The target is a transposase/invertase of the TIGR01784 family from Parabacteroides, and the sequence used here may be one domain of it.

Target sequence: MANLSKDERILYDEALKRYRDYKNTIDYAEEKGVEKGIKIGKEKGKTEEQRLIAANFKKRGVNTEMIAQCTGLSIEEIDNL

The site is mostly helical and lies toward the C-terminus. Target residues I53, F57, V62, M66 and C70 form a nonpolar surface, bordered by polar Q50, N56 and T71 and charged K46, E49 and R60. The design is a 64-residue minibinder that meets this surface with helices 1 and 3.

Starting design: SLSEEEILIILLQLFAKAVKGEVTEDDLDEIEEIAREVDDEDVAELARSIRRYAKRVLKARKAQ

This is the structural model for those sequences.
């Protein structure tokens, strides 16, 4: 049983809700056959900034599939970051 | 306190929203609050980088 403070529990519950909502959104997009999720093919300065941010998530141990689904980067691209 | 993993999940969701062009001013405020509240400076800088990206996306959308 966790010994979280009231404030910590509120933030934790919010994180879980956001994670579930986010996962459902991703699953829905995949179910509709949308391969075009968010892609890096829009080649702009934003693409480089996206890669830097994705690399930071990877460095901190965030799951590569989650990063790919959120960023539109392929798993291969994330593996090479 | 929340674990780093839990904070990272929140930040990832906000980043994804920005990548999709769906980020709002309220989202920017939330990211800034996270950056102020986390103890780990690397995570705080990550939050700030996401906010800069999201703010640029929001401004670009308003300019169209």
């Amino acid at each position: 049983m966790a010994n979280l403070s009231k404030d910590e529990r509120i933030l934790y519950d919010e994180a879980l809700k956001r994670y579930r909502d986010y996962k459902n959104t991703i699953d829905y997009a995949e179910e509709k056959g949308v391969e075009k999720g968010i892609k890096i093919g829009k080649e702009k300065g934003k693409t480089e900034e996206q890669r830097l941010i994705a690399a930071n998530f990877k460095k901190r141990g965030v799951n590569t599939e989650m990063i790919a689904q959120c960023t539109g980067l392929s798993i291969e691209e994330i593996d090479n970051l | 306190s929340l674990s780093e993993e839990e904070i990272l999940i929140i930040l990832l969701q906000l980043f994804a929203k920005a990548v999709k062009g769906e980020v709002t001013e309220d989202d920017l405020d939330e990211i800034e609050e996270i950056a102020r509240e986390v103890d780990d400076e690397d995570v705080a800088e990550l939050a700030r980088s996401i906010r800069r990206y999201a703010k640029r996306v929001l401004k670009a959308r308003k300019a169209q």

All structures and binding effects here are computed, and only experiments could confirm them. Each variant is made from and compared with the template, the top-ranked design at that point. Mutations always refer to the binder.

## Variant 1: L2P + E6A

Binder L2, in the N-terminal loop, grazes target E8, while E6 in helix 1 has no lasting partner. The predicted effect of mutating both is neutral, and the template stays. Neither new residue engages the target, although binder I9 now meets target M66. There is probably little to lose at these peripheral positions.

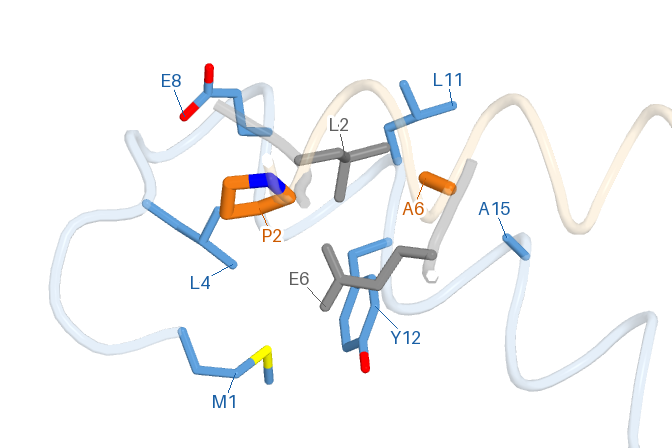
L2P + E6A near target E8, L11 and Y12, with old side chains in gray, new ones in orange and target residues in blue. Here and below, any dashes link polar atoms that lie close in one sampled model; the text goes by what most predictions agree on, which may be fewer bonds.

## Variant 2: L8V + Y53D

Binder L8 in helix 1 rests against target F57, R60 and V62, and Y53 in helix 3 covers target E49, Q50 and I53. This variant ranks far lower, and its position on the target cannot be modelled reliably. Valine shortens a nonpolar side chain, and aspartate puts a negative charge where a ring lay beside target E49. Either could be responsible.

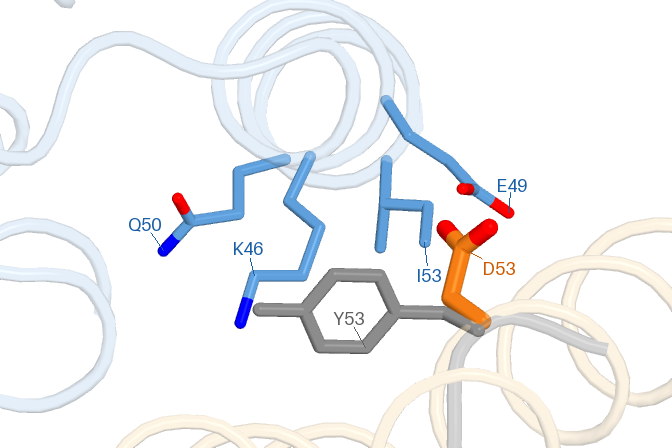
Y53D laid onto the template's pose, with target K46, E49, Q50 and I53.

## Variant 3: A16I + R52K

In helix 1, binder A16 sits against target C70, while R52 in helix 3 only brushes target E49. The result is a large predicted loss, again without a dependable model of the complex. Isoleucine branches close to the backbone and may crowd target C70, but its effect cannot be separated from that of R52K.

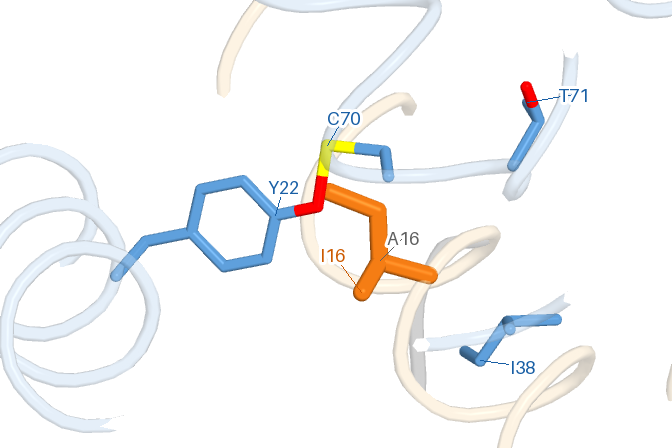
A16I laid onto the template's pose, with target Y22, I38, C70 and T71.

## Variant 4: L2K + R56H

Besides the lightly engaged L2, this variant replaces binder R56, which lies against target E49 from helix 3 and forms a salt bridge with it. The ranking is essentially unchanged, so the template is kept. K2 finds no partner, H56 only skims target E49, and binder S49 settles against target I53. The salt bridge seems dispensable here, perhaps because water competes for exposed charges.

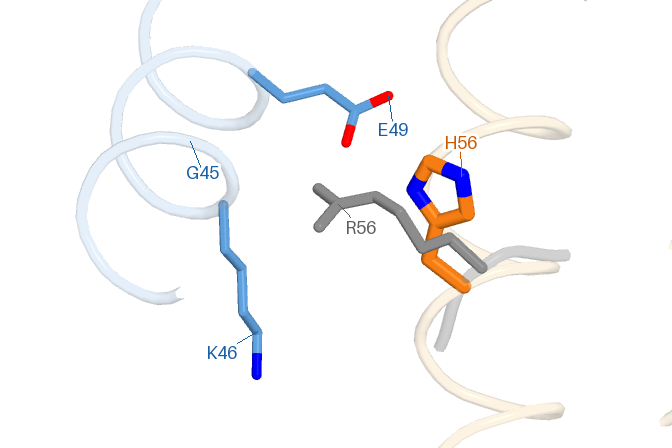
R56H beside target G45, K46 and E49.

## Variant 5: L46I

Binder L46 in helix 3 contacts target N56 and F57. Swapping it for its isomer makes no appreciable difference to predicted binding, and the mutation is not kept. I46 has the same partners, and binder S49 again meets target I53. This spot appears to accept either branching pattern.

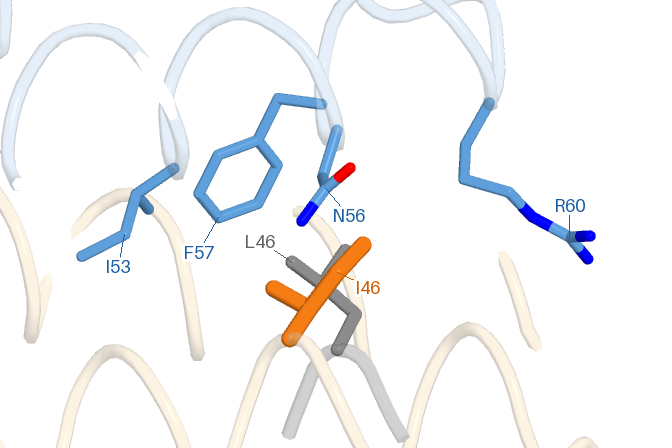
L46I with target I53, N56, F57 and R60.

## Variant 6: L2Y + K20P

Binder L2 has only its faint contact with target E8, and K20 in helix 1 has no regular contact. The predicted effect is negative. Neither replacement engages the target, so the contacts offer little explanation. Proline lacks the backbone NH used in helical hydrogen bonding and may distort the end of helix 1, though L2Y could also contribute.

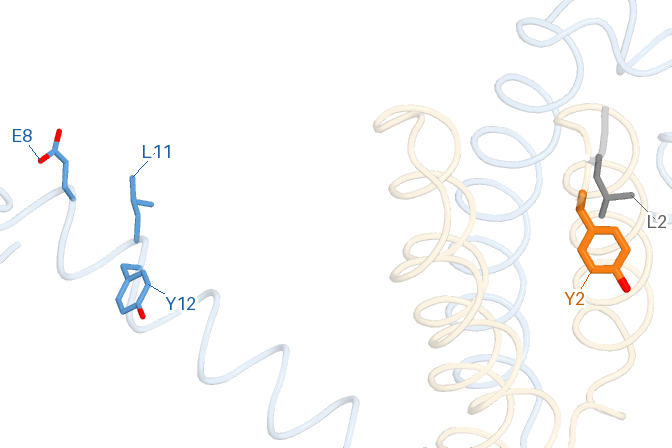
L2Y near target E8, L11 and Y12.

## Variant 7: L12M

Binder L12 in helix 1 lies among target F57, M66 and C70. Methionine here is predicted to impair binding. M12 keeps target F57 and C70 but trades M66 for V62, while binder L8 loses target V62 and binder Y53 loses target E49. The longer, more flexible chain probably fits this hollow less well than leucine.

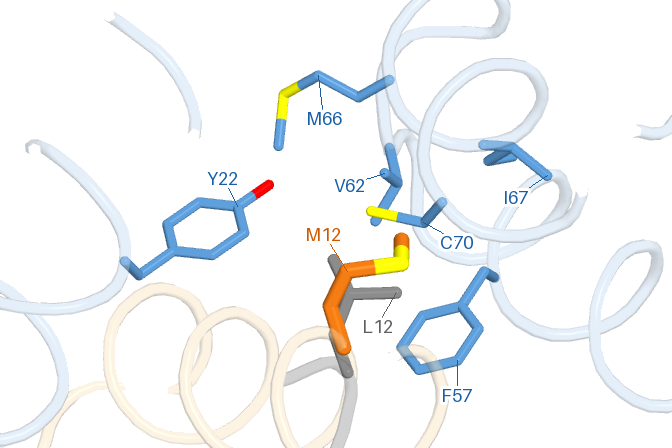
L12M among target F57, V62, M66, I67 and C70.

## Variant 8: L2F + S49V

Both original residues make only glancing contact, binder L2 with target E8 and S49, in helix 3, with target I53. The variant ranks lower. Yet F2 reaches target L11, V49 presses against target I53, and binder I9 and L12 pick up target M66 and I67, respectively. These added contacts do not explain the loss, although valine's modest helix propensity might play a part.

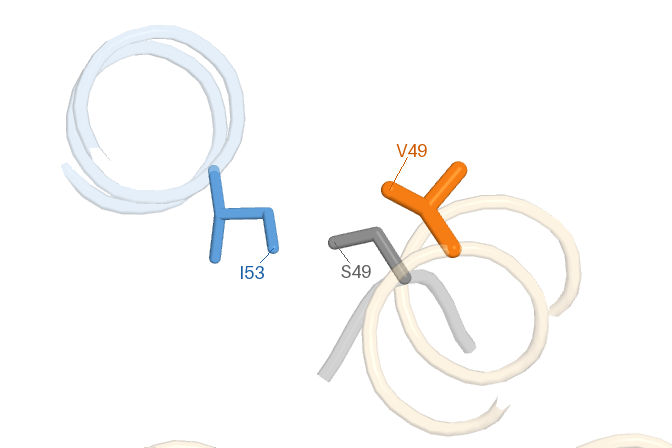
S49V next to target I53.

## Variant 9: L2Y + F15Y

The loop mutation returns, now paired with one at binder F15, whose ring projects from helix 1 among target Q50, I53, F57 and T71. Together they give a predicted loss. Y2 makes no lasting contact, and Y15 keeps target I53 and T71 but loses Q50 and F57. The hydroxyl may be hard to bury there. However, every variant with an aromatic residue at binder position 2 has ranked lower, so F15Y cannot take the blame alone.

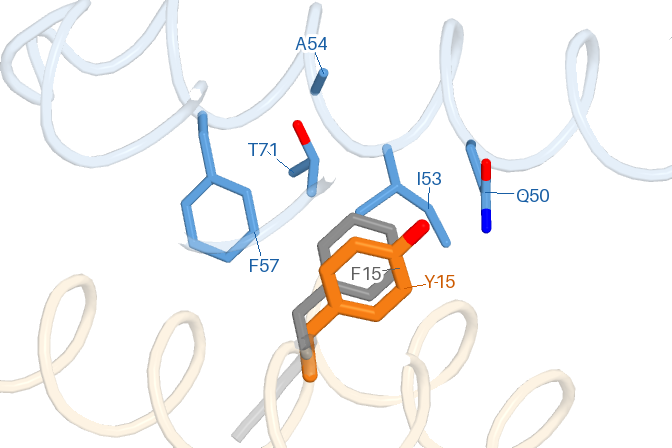
F15Y among target Q50, I53, A54, F57 and T71.

## Variant 10: A16Q + A60E

Binder A16 touches target C70, whereas A60, late in helix 3, has no consistent partner. The pair is predicted to improve binding and becomes the template. Q16 stays against target C70, and E60 forms a salt bridge with target K46 despite the nearby negative charge of target E43. The binder shifts, bringing its S49 onto target I53 and taking its Y53 off target E49.

The salt bridge may secure this end of helix 3, and glutamine, unbranched near the backbone, may fit where isoleucine would not. Neither mutation is tested alone.

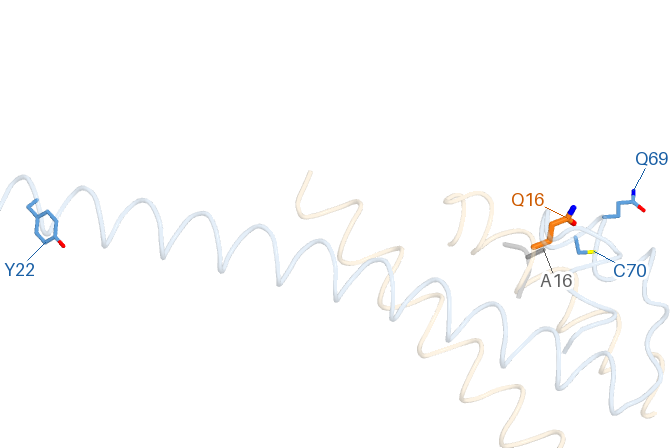
A16Q with target Y22, Q69 and C70.

## Variant 11: E4K

Binder E4, at the start of helix 1, forms a salt bridge with target R60. Reversing its charge has a positive predicted effect, and E4K joins the template. K4 has no regular partner. Binder D40 also loses its salt bridge to target R60, and binder S49 leaves target I53, while binder D42, L46 and Y53 gain packing with target R60, N56 and E49, respectively.

The contacts give no clear reason for the gain. Possibly target R60 settles better against binder D42 with fewer acidic groups competing for it.

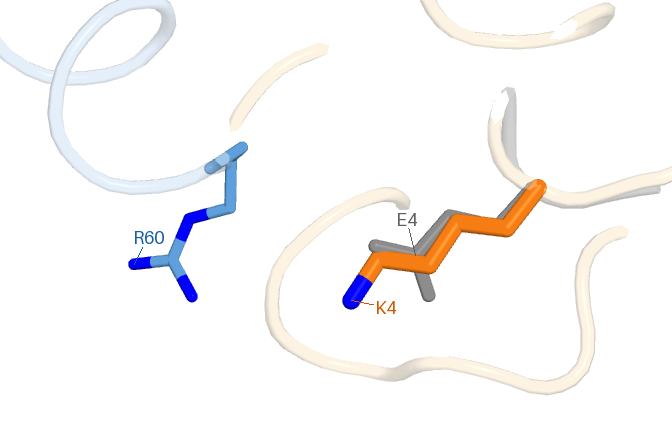
E4K near target R60.

## Variant 12: L12Y + I50V

Binder L12 contacts target F57, M66 and C70, and I50 in helix 3 contacts target I53 and F57. The predicted effect is strongly negative. Y12 keeps leucine's partners, adds target V62 and hydrogen-bonds to the backbone of target M66, while V50 retains only target F57. Neighboring contacts rearrange, with binder L8 losing target V62 and binder V19 moving from target T71 to C70. The bulky ring may unsettle helix 1, though I50V could share the cost.

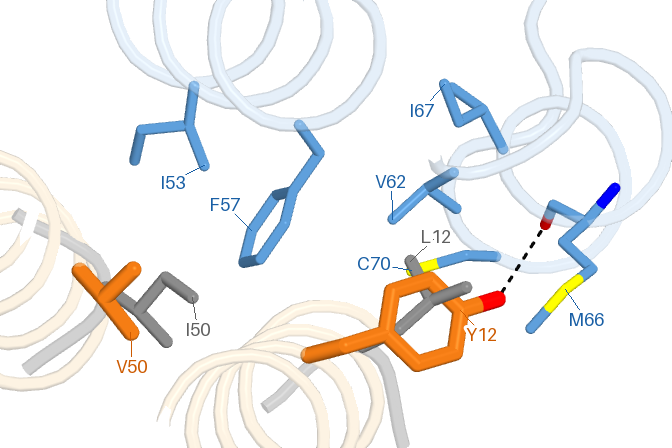
L12Y + I50V with target I53, F57, V62, M66 and C70.

## Variant 13: F15V + Y53R

Binder F15 contacts target Q50, I53, F57 and T71. Binder Y53 now spans target K46, E49, Q50 and I53, with a backbone hydrogen bond to E49. Replacing both rings brings a large predicted loss. V15 reaches only target F57, and R53 only target E49, with which it forms a salt bridge. That charge pair apparently cannot replace the broad packing of the rings.

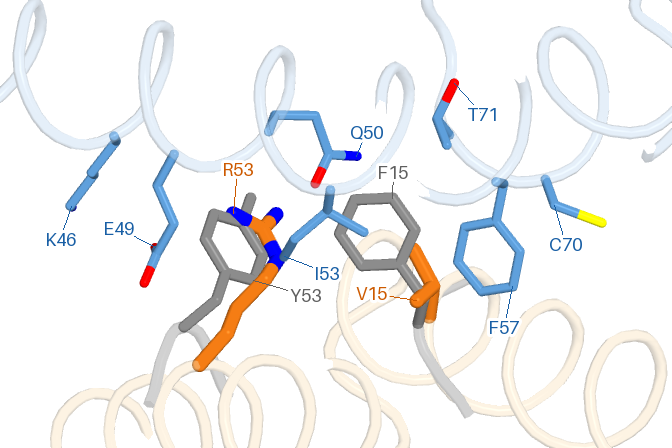
F15V + Y53R with target E49, Q50, I53, F57 and T71.

## Variant 14: L12M

L12M recurs on the updated template, where binder L12 still meets target F57, M66 and C70. It ranks far lower. This time M12 keeps all those partners and adds target V62, and binder F15 gains target C70. Lost contacts therefore cannot account for methionine's repeated losses, and leucine's shape or lower flexibility is a likelier explanation.

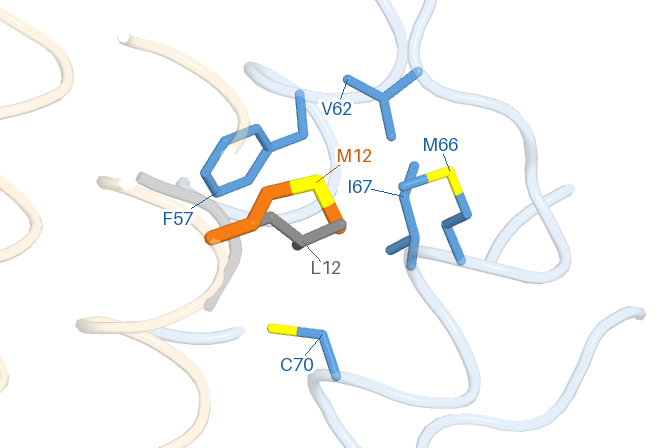
L12M on the updated template, with target F57, V62, M66, I67 and C70.

## Variant 15: V19I + I50V

Binder V19, near the end of helix 1, lies against target Q50 and T71, and binder I50 against target I53 and F57. This combination yields a predicted gain and is carried forward. I19 keeps valine's partners, V50 touches only target F57, and binder S49 takes up contact with target I53. Isoleucine's extra carbon may fill the space by target Q50 and T71 better, although neither mutation is isolated. Since I50V is tolerated here, L12Y becomes the likelier cause of the loss in variant 12.

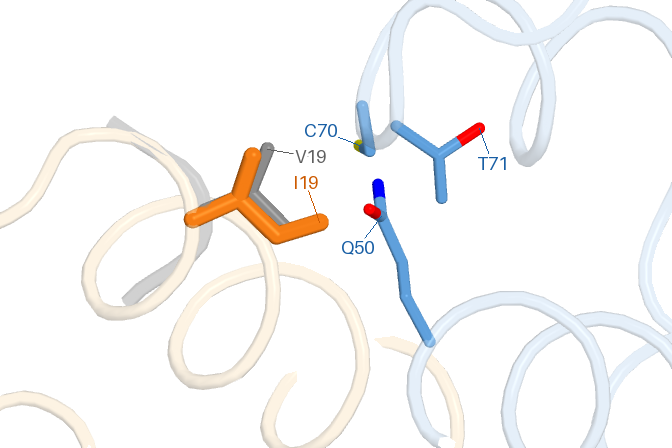
V19I with target Q50, C70 and T71.

## Variant 16: G21R + V57T

Binder G21 sits in a loop without a target partner, and V57 in helix 3 grazes target K46. Predicted binding stays about level, and neither mutation is kept. R21 brings a positive charge near target K46, and T57 makes no lasting contact. Binder Y53 loses target K46 and Q50, and binder R56 loses target K46. This edge seems to tolerate some rearrangement.

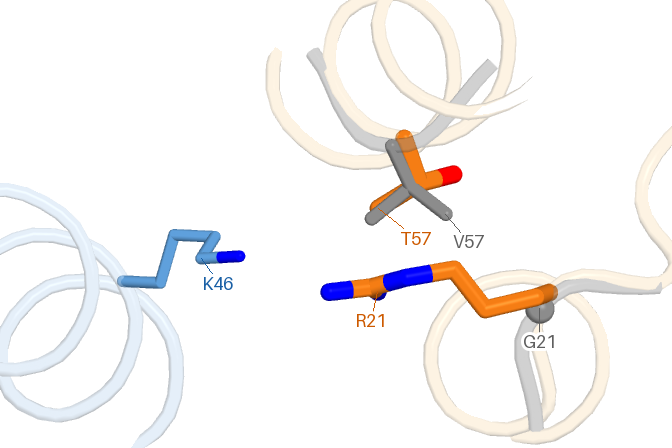
G21R + V57T near target K46.

## Variant 17: I9T + D42E

Binder I9 in helix 1 leans on target M66, while D42 in helix 3 lies against target R60 and forms a salt bridge with it. The variant ranks about level with the template, which stays. T9 only brushes target M66, and E42 preserves both interactions with target R60. The M66 contact seems minor, and either acid appears able to reach the arginine.

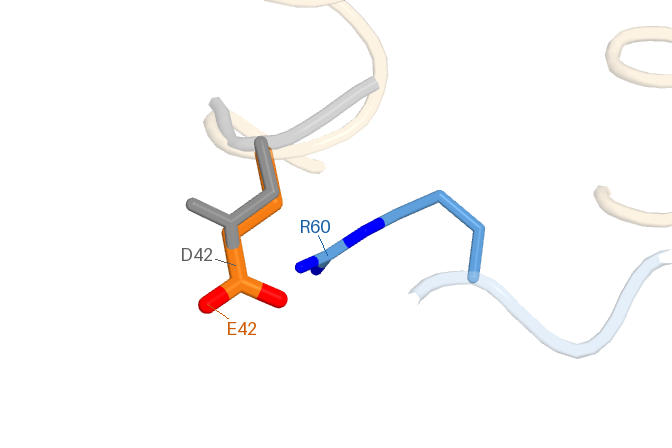
D42E beside target R60.

## The final design

The best design is variant 15, carrying E4K + A16Q + V19I + I50V + A60E. It ranks far higher than the start, and its interface is predicted with confidence.

Final sequence: SLSKEEILIILLQLFQKAIKGEVTEDDLDEIEEIAREVDDEDVAELARSVRRYAKRVLKERKAQ

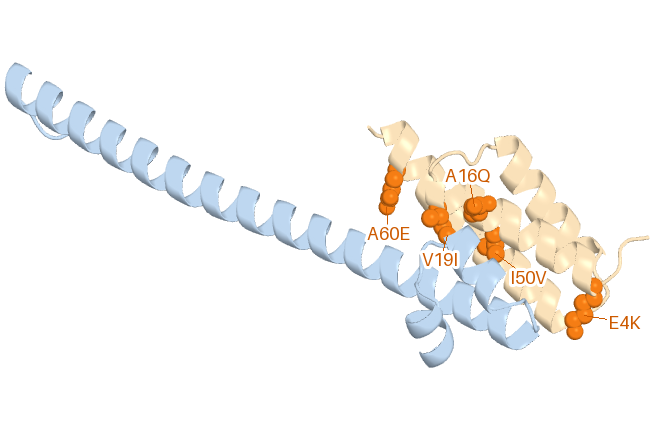
The final complex, with the target in pale blue, the binder in pale orange and side chains that differ from the start as orange spheres.

## What the target wants

The predictions favor a closely fitted nonpolar core around target I53, F57, M66 and C70. On binder helix 1, this means leucine at 8, 11 and 12 and phenylalanine at 15, with the evidence clearest for L12. On helix 3, it means leucine or isoleucine at 46, a compact aliphatic residue at 50, and tyrosine at 53 covering target Q50 and I53.

Around that core, they favor binder Q16 against target C70, I19 against target Q50 and T71, and E60 opposite target K46, although each arrives with another mutation. Either acid at binder position 42 suits target R60, and lysine outperforms glutamate at position 4.

The predictions argue against methionine or tyrosine at binder position 12. On evidence from paired mutations, they also discourage replacing the rings at 15 and 53, shortening L8, and placing isoleucine at 16, proline at 20 or an aromatic residue at 2. Extra contacts or salt bridges do not by themselves ensure better predicted binding.